# Design review: a nanobody against an iron-molybdenum cofactor biosynthesis protein

The binder covers a patch of β-strands and neighboring loops on an iron-molybdenum cofactor biosynthesis protein from a candidate division WOR-3 bacterium. This surface mixes hydrophobic side chains, charged groups and exposed backbone. All structures and binding outcomes here are computed, and none has been checked by experiment.

Target sequence: MIKKIATASEDGKVLSSHFGRAKGFVIIEVENSEIKSISFVPNSEPCGNHECDEYHGEHHSRGSKHERILKNLEGVDIVIAGGMGGAIYEELKRAGKQVFITDQRDIMEAIKLLLEGKLDNLEELLH

Starting nanobody (VHH, 113 residues): QVQLVESGGGLVQPGRSLRLSCAASGYSDRIILMAWYRQAPGKQRELVASILNETLTNYADSVKGRFTISRDNGKNTVYLQMNSLKPEDTAVYYCNVDNEDYWGQGTQVTVSS

Backbone model:
Amino acid sequence: MIKKIATASEDGKVLSSHFGRAKGFVIIEVENSEIKSISFVPNSEPCGNHECDEYHGEHHSRGSKHERILKNLEGVDIVIAGGMGGAIYEELKRAGKQVFITDQRDIMEAIKLLLEGKLDNLEELLH
Amino acid sequence: QVQLVESGGGLVQPGRSLRLSCAASGYSDRIILMAWYRQAPGKQRELVASILNETLTNYADSVKGRFTISRDNGKNTVYLQMNSLKPEDTAVYYCNVDNEDYWGQGTQVTVSS
């Protein structure tokens, strides 16, 4: 069974406590507890233009950002973050994703704990 | 403005080696993922190898054991060491950063039997 895990990060190593504003998502594919691939999906819309990031029209409202995040995480089964807002948390769950909010800092350690069934979901870390 | 400049391609005989380089400039933030893609005439661009930070690599099945990706974060440069080249490796090679839709001119690799 292949599972896709997304983790929000600024540097590709450490979990971000600001899921919706992280630089992007490290995507890990796991089959039979073995990592098959690791990649990265940026959190911005598919234009690499700084105007999309710095000069914001009304398209950058909370709802529009959540829609982009959900599109970027299409096909992802599990989400791990150091923190996120309650609204996106509920939207991810409604989209059928399993969500873990954790005080682990290192992405690979969090993945290890998840695969061992030892990663707790700490809802008190929601914003 | 961001730029990707690929180099190191050429015409070589089968079994020989080449080393590609790609310098990424104009990036102010840390680059998380660097990758090599290739595109042969009439085919879709395909992933060859990727490296997340310095340690986590992926390779296409067709190049495993022959190609090695590496990077120098101090120079924002990614490399592809291509050993035991085959005619099937003939393509234009492109680097990519963070899965963004930015592409340079690429570098031609031709393996002639």

Numbering is sequential along each chain, without an antibody scheme. Mutations are always in the binder, and each candidate is compared with its parent, the best design so far.

## Asn53 to Ser, Asn58 to Gly

In CDR2, Asn53 hydrogen-bonds to the backbone of target Asp11 and Gly12 and lies against Lys13. Binder Asn58 meets target Ser37 and bonds to the Ile38 backbone. The variant is predicted to bind better and becomes the parent. Both new residues make little contact, but the binder shifts, bringing its Ile32 onto target Glu10 and its Leu33 onto target Ile38 and Ser39. This repacking may outweigh the lost hydrogen bonds.

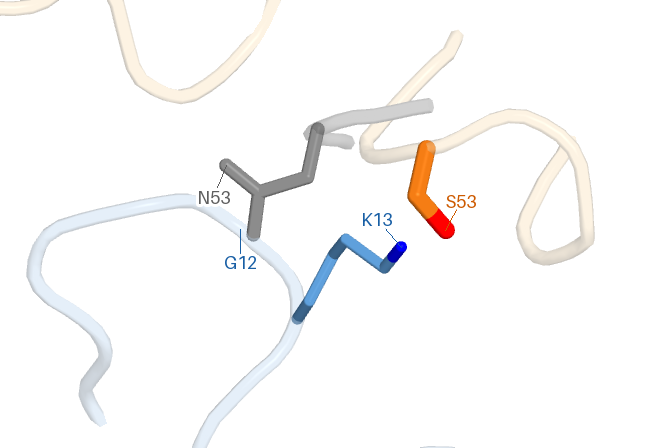
Asn53 to Ser near target Gly12 and Lys13 (blue), with the old binder laid onto the new pose, the old side chain gray and the new one orange. In every panel, a dashed line is a polar contact in that particular model; the text goes by what most predictions agree on, which may be fewer bonds.

## Asp29 to Tyr, Leu33 to Tyr, Asp98 to Ala

In CDR1, Asp29 grazes target Lys23, and Leu33 covers target Ile38, Ser39 and Phe40. CDR3 Asp98 forms a salt bridge with target Lys23 and touches Phe40. The predicted effect on binding is strongly unfavorable. No reliable pose emerges, so crowding by Tyr33 and loss of the salt bridge are only possible causes.

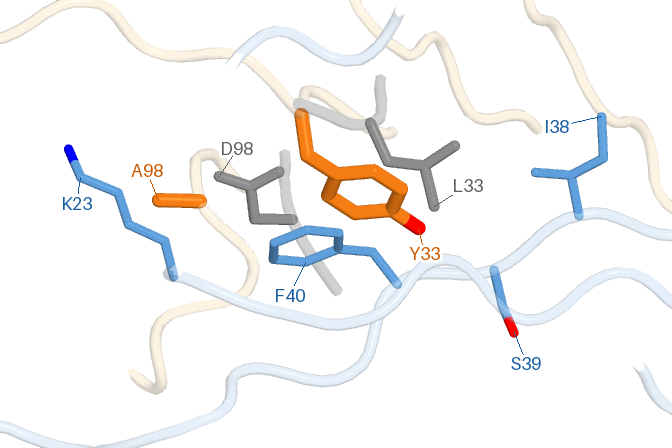
Leu33 to Tyr and Asp98 to Ala, with target Lys23, Ile38, Ser39 and Phe40.

## Asp29 to Gly, Ile32 to Leu, Leu52 to Val

Asp29 brushes target Lys23, Ile32 rests on target Glu10, Asp11 and Phe40, and Leu52 sits on target Gly12 and Val26. This candidate underperforms the parent in modelled binding. Gly29 has no steady contact, Leu32 loses target Glu10, and Val52 keeps both partners. Looser packing or a more flexible CDR1 could be responsible.

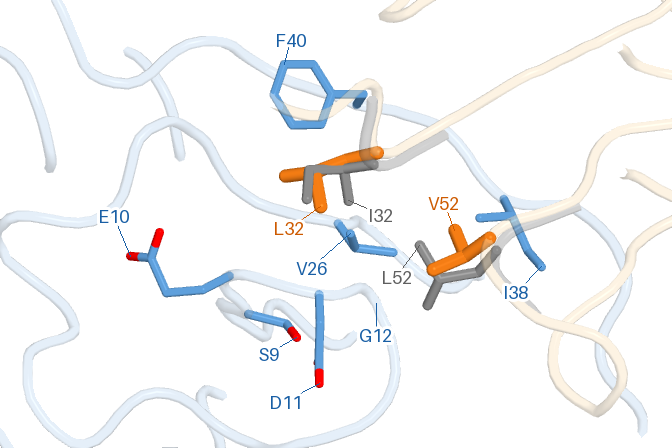
Ile32 to Leu and Leu52 to Val, with target Glu10, Asp11, Gly12, Val26 and Phe40.

## Thr57 to Phe

CDR2 Thr57 only skims target Ile35 and Ile38. The variant loses much of its predicted affinity. Phe57 makes the same faint contacts, which leaves the loss unexplained.

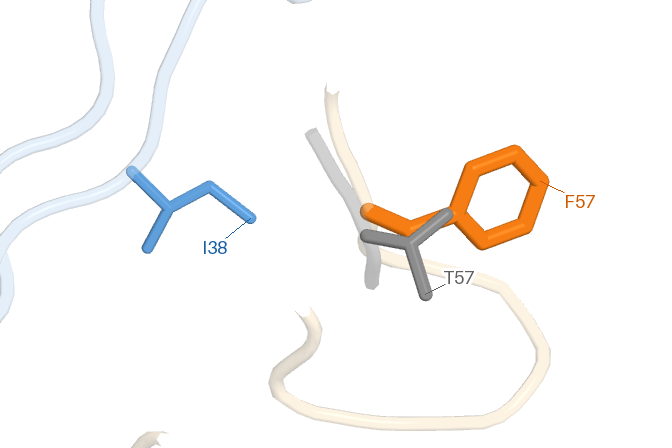
Thr57 to Phe beside target Ile38.

## Arg30 to Ser, Leu52 to Tyr, Ser53 to Asn

CDR1 Arg30 touches target Asp11 and makes a backbone hydrogen bond to Lys23. Binder Leu52 covers target Gly12 and Val26, while Ser53 grazes target Gly12 and Lys13. The variant is predicted to bind far worse and cannot be placed with confidence. Tyrosine may be too bulky at position 52, though its effect is not isolated.

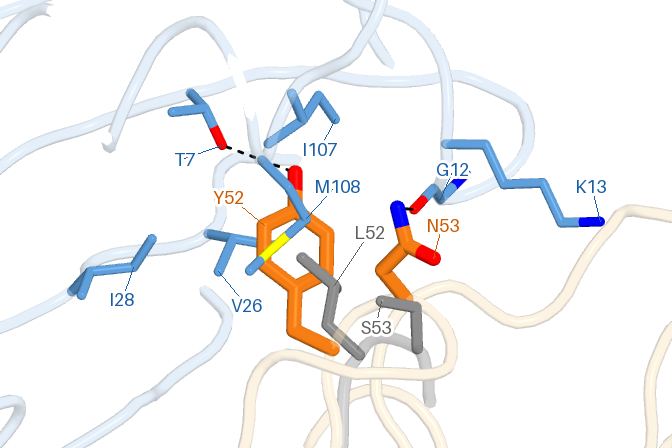
Leu52 to Tyr and Ser53 to Asn, with target Gly12, Lys13 and Val26.

## Leu52 to Phe, Gly58 to Pro

Leu52 lies against target Gly12 and Val26, and Gly58 scarcely reaches target Ile38. The computed effect on binding is strongly unfavorable, and the pose is uncertain. The phenyl ring may not fit, or proline may distort the CDR2 backbone.

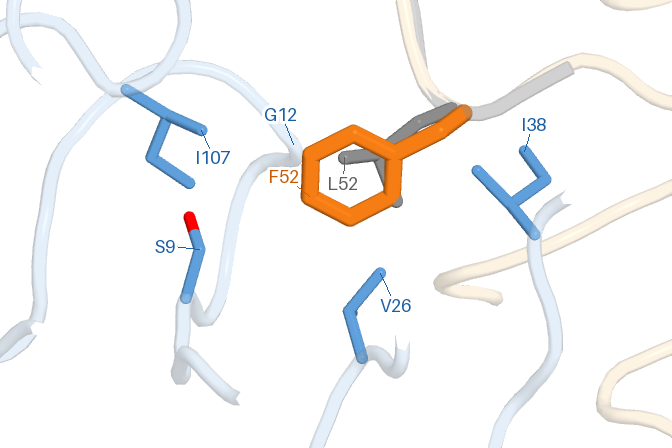
Leu52 to Phe among target Gly12, Val26, Ile38 and Ile107.

## Gly58 to Ala

Gly58, lacking a side chain, only brushes target Ile38. With alanine there, the candidate far outperforms the parent in predicted binding and replaces it. Ala58 packs against target Ser37 and Ile38. Its methyl group probably fills a small gap beside the strand and may also steady the backbone.

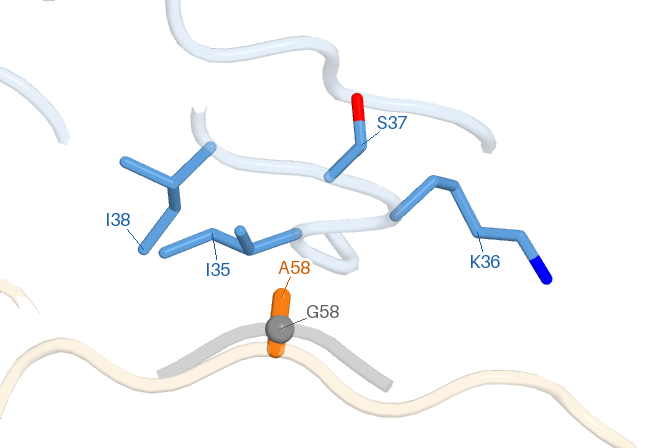
Gly58 to Ala beside target Ile35, Lys36, Ser37 and Ile38.

## Leu56 to Met, Thr57 to Phe

CDR2 Leu56 rests on the target's helical Ile107 and Met108, while Thr57 skims target Ile35 and Ile38. The variant roughly keeps its predicted affinity and is not carried forward. Met56 additionally reaches target Ile28 and Ile35, Phe57 stays marginal, and binder Ala58 loses target Ile38. The gains and losses may cancel.

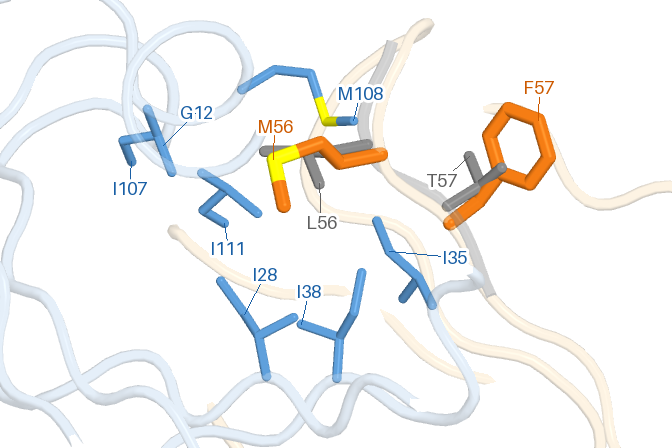
Leu56 to Met and Thr57 to Phe, with target Ile28, Ile35, Ile38, Ile107 and Met108.

## Ser53 to Asn, Thr57 to Phe, Asp98 to Glu

In this parent, Ser53 touches target Lys13, Thr57 grazes target Ile35 and Ile38, and Asp98 lies on target Phe40. The variant is predicted to bind better, and all three mutations are kept. Asn53 hydrogen-bonds to the target Gly12 backbone, and Glu98 adds a salt bridge with target Lys23, plausibly through its longer reach. Binder Ile32 gains target Gly12, Ala58 loses target Ile38, and Phe57 remains peripheral. The new polar contacts may explain the gain, but neither is tested alone.

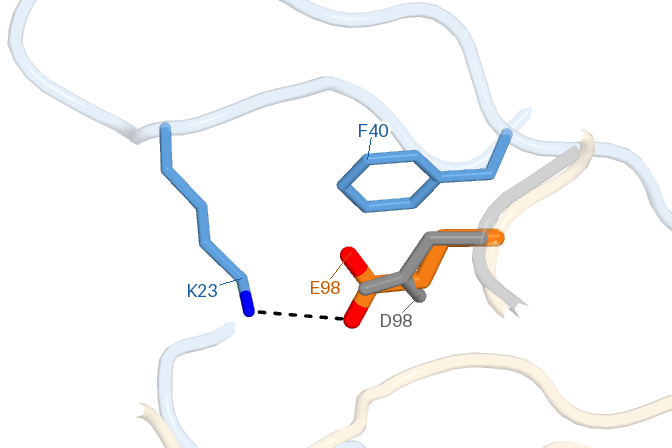
Asp98 to Glu beside target Lys23 and Phe40.

## Ser50 to Trp

CDR2 Ser50 hydrogen-bonds to the backbone of target Ile38. The mutation's predicted effect on binding is strongly unfavorable, with no dependable pose. Tryptophan removes the hydroxyl and is probably too large to sit so close to the strand.

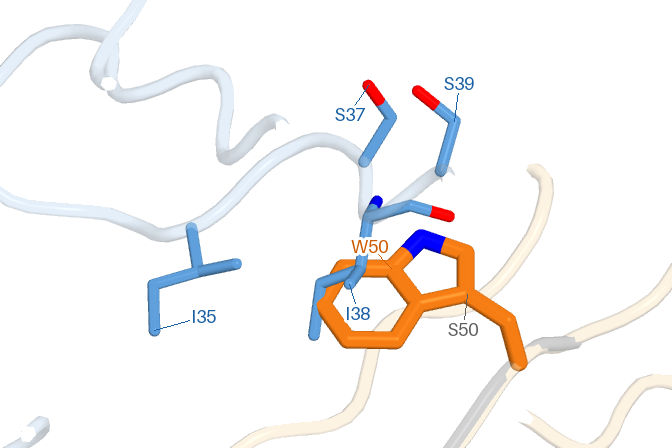
Ser50 to Trp laid onto the parent's pose, with target Ile35, Ser37, Ile38 and Ser39.

## Ile32 to Val, Ala58 to Leu

Ile32 spans target Glu10, Asp11, Gly12 and Phe40, and Ala58 touches target Ser37. This candidate falls far short of the parent in modelled binding. Val32 trades target Glu10 and Gly12 for Lys23, while Leu58 spreads along target Ile35 to Ile38. Binder Ser50 loses its hydrogen bond, and Asn53 switches its bond to target Asp11. Despite its wider contact, leucine may push CDR2 out of place.

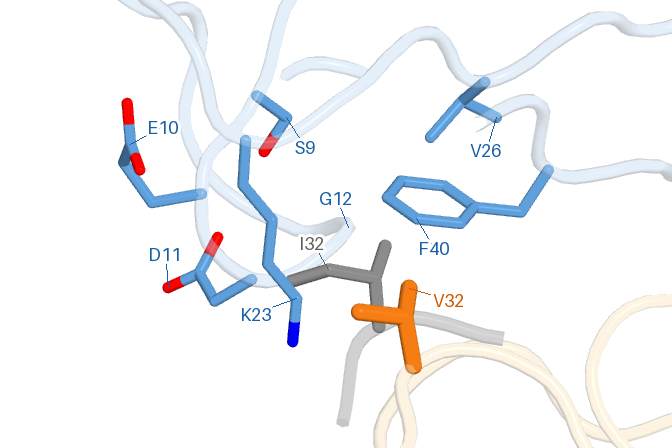
Ile32 to Val, with target Glu10, Asp11, Gly12, Lys23 and Phe40.

## Glu54 to Asp, Glu98 to Asp

CDR2 Glu54 forms a salt bridge with target Lys13, while Glu98 forms one with target Lys23 and touches Phe40. Predicted affinity drops sharply. Both bridges disappear, and CDR1 loses some packing on the target's Glu10 to Gly12 loop. Since charge is unchanged, the shorter side chains likely reach the lysines poorly in this pose.

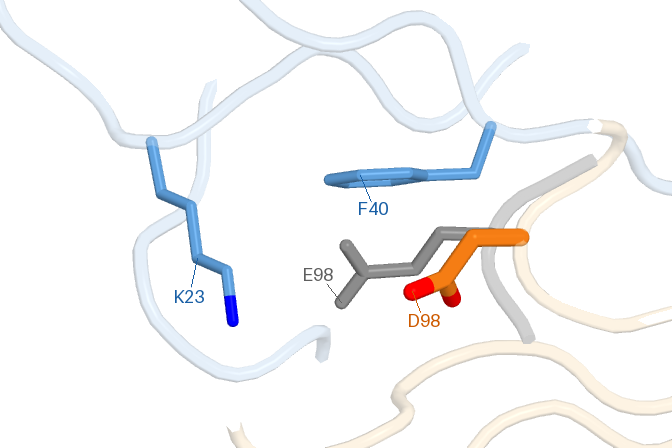
Glu98 to Asp beside target Lys23 and Phe40.

## Leu52 to Arg, Asn99 to Phe

Leu52 covers target Gly12 and Val26, and CDR3 Asn99 hydrogen-bonds to the target Phe40 backbone. The variant is expected to bind far worse and has no trustworthy pose. Arginine may bury a charge against a nonpolar surface, and the phenylalanine side chain cannot replace the hydrogen bond.

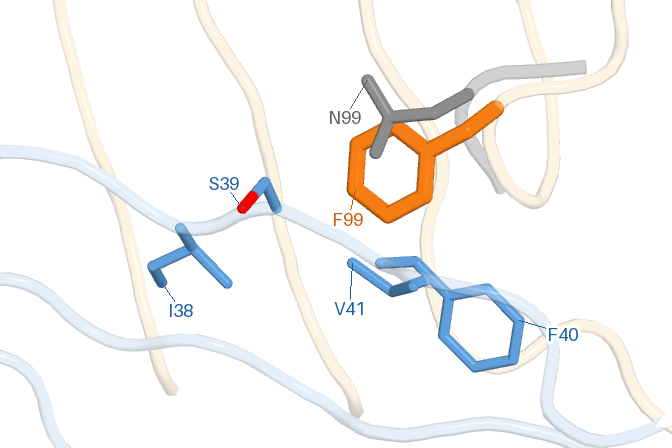
Asn99 to Phe laid onto the parent's pose, with target Ile38, Ser39, Phe40 and Val41.

## Leu56 to Gln

Leu56 sits against target Ile107 and Met108. The computed effect on binding is strongly unfavorable. Gln56 keeps only Met108, and CDR1 loses packing on target Glu10 to Gly12, although binder Asn53 and Ala58 gain contacts. A polar amide probably suits this hydrophobic patch less well than leucine or methionine.

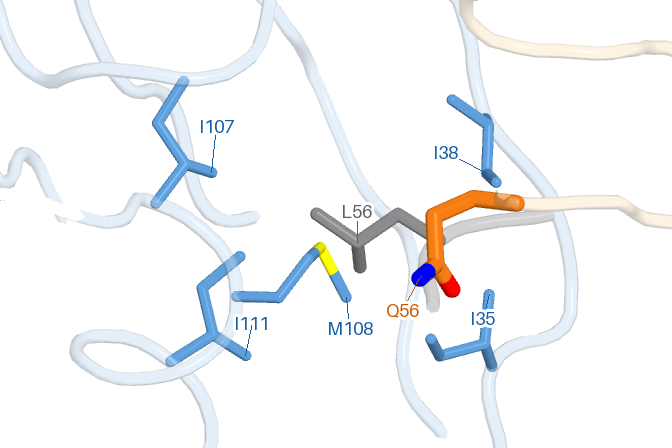
Leu56 to Gln among target Ile35, Ile38, Ile107, Met108 and Ile111.

## Ala58 to Thr

Ala58 rests on target Ser37. The threonine candidate greatly underperforms the parent in predicted binding, and its placement is uncertain. A branched side chain may not fit the space that accepts a methyl group.

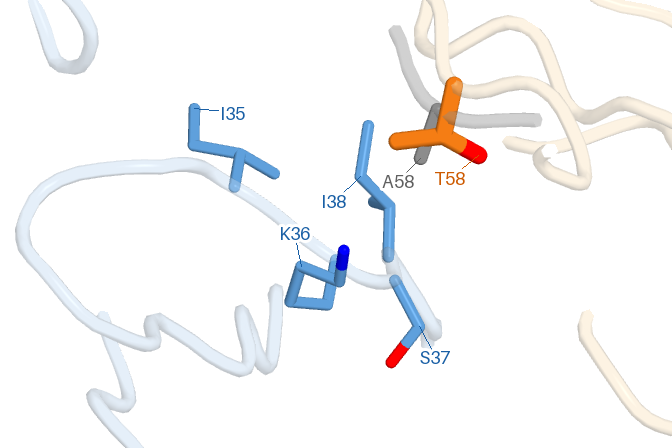
Ala58 to Thr beside target Ile35, Lys36, Ser37 and Ile38.

## Ile32 to Asn, Leu52 to Met, Asn99 to Asp

Ile32 and Leu52 together cover target Glu10 to Gly12, Val26 and Phe40, while Asn99 bonds to the target Phe40 backbone. The variant loses a great deal of predicted affinity and yields no reliable pose. Lost hydrophobic packing at 32 or a lost hydrogen-bond donor at 99 could contribute, but the three effects cannot be separated.

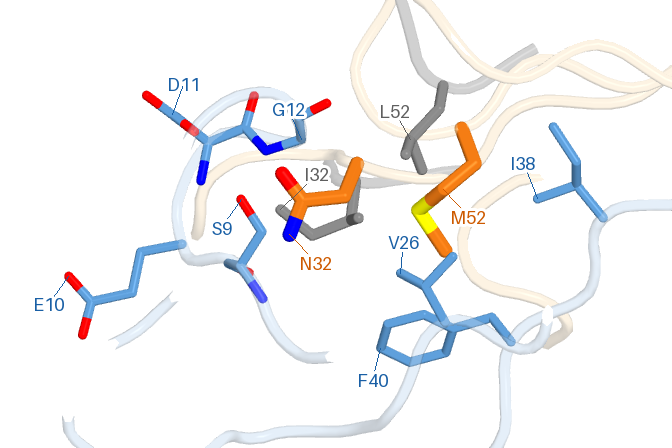
Leu52 to Met and Ile32 to Asn laid onto the parent's pose, with target Glu10, Asp11, Gly12, Val26 and Phe40.

## Arg30 to Lys, Ile32 to Leu, Asn99 to Leu

Arg30 contacts target Asp11 and Lys23, Ile32 spans target Glu10 to Gly12 and Phe40, and Asn99 bonds to the target Phe40 backbone. The variant is predicted to bind far worse, with its pose unresolved. Leu99 lacks the hydrogen-bonding amide, and even the conservative CDR1 mutations may disturb the fit.

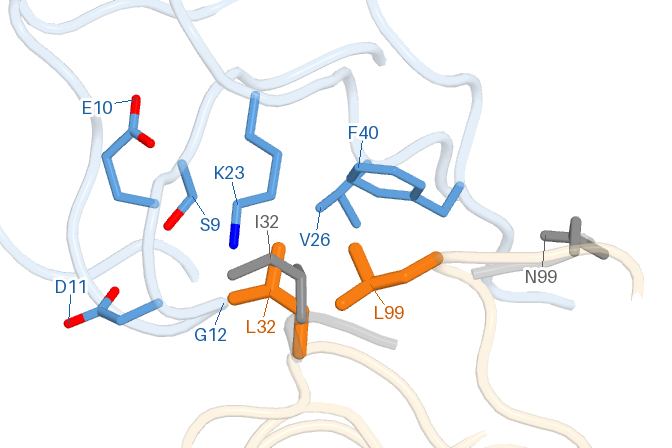
Ile32 to Leu and Asn99 to Leu, with target Glu10, Asp11, Gly12, Lys23 and Phe40.

## The design with Thr57 to Phe, Asn58 to Ala and Asp98 to Glu

The best design comes from the ninth candidate and differs from the start by these three mutations, position 53 having returned to asparagine. It is predicted to bind far better than the starting nanobody, with a confidently modelled interface.

Final sequence: QVQLVESGGGLVQPGRSLRLSCAASGYSDRIILMAWYRQAPGKQRELVASILNETLFAYADSVKGRFTISRDNGKNTVYLQMNSLKPEDTAVYYCNVENEDYWGQGTQVTVSS

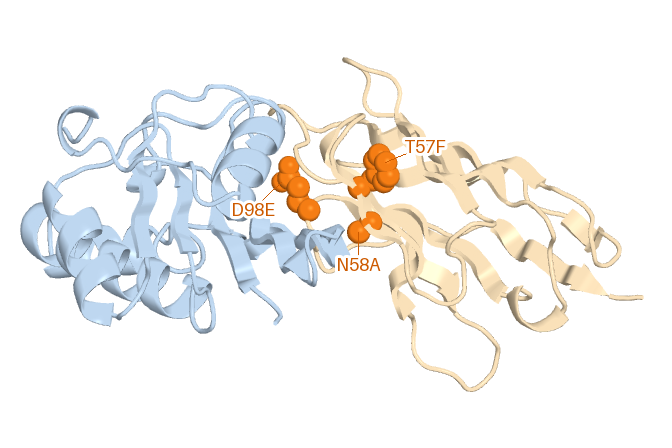
The final complex, with the target pale blue, the binder pale orange and the side chains that differ from the start as orange spheres.

## What this target wants from a binder

The predictions favor aliphatic packing: binder Ile32 and Leu33 around target Phe40, Leu52 on target Gly12 and Val26, and leucine or perhaps methionine at 56 against target Ile107 and Met108. Beside target Ser37 and Ile38 they favor small side chains, serine at 50 and alanine at 58.

In the favored design, binder Ser50, Asn53 and Asn99 hydrogen-bond to the backbone of target Ile38, Gly12 and Phe40, respectively. Glutamates at 54 and 98 reach target Lys13 and Lys23. Framework Asp61 and Lys64 pair with target Lys36 and Glu34, though neither is tested. Phe57 makes little contact and has no demonstrated benefit.

The predictions argue against bulk at 50, anything larger than alanine at 58, a polar residue at 56, and shortening both glutamates. Every candidate that replaces Ile32, Leu52 or Asn99 also fares worse, but always alongside other mutations, so keeping these three is a sensible default that rests on less direct evidence.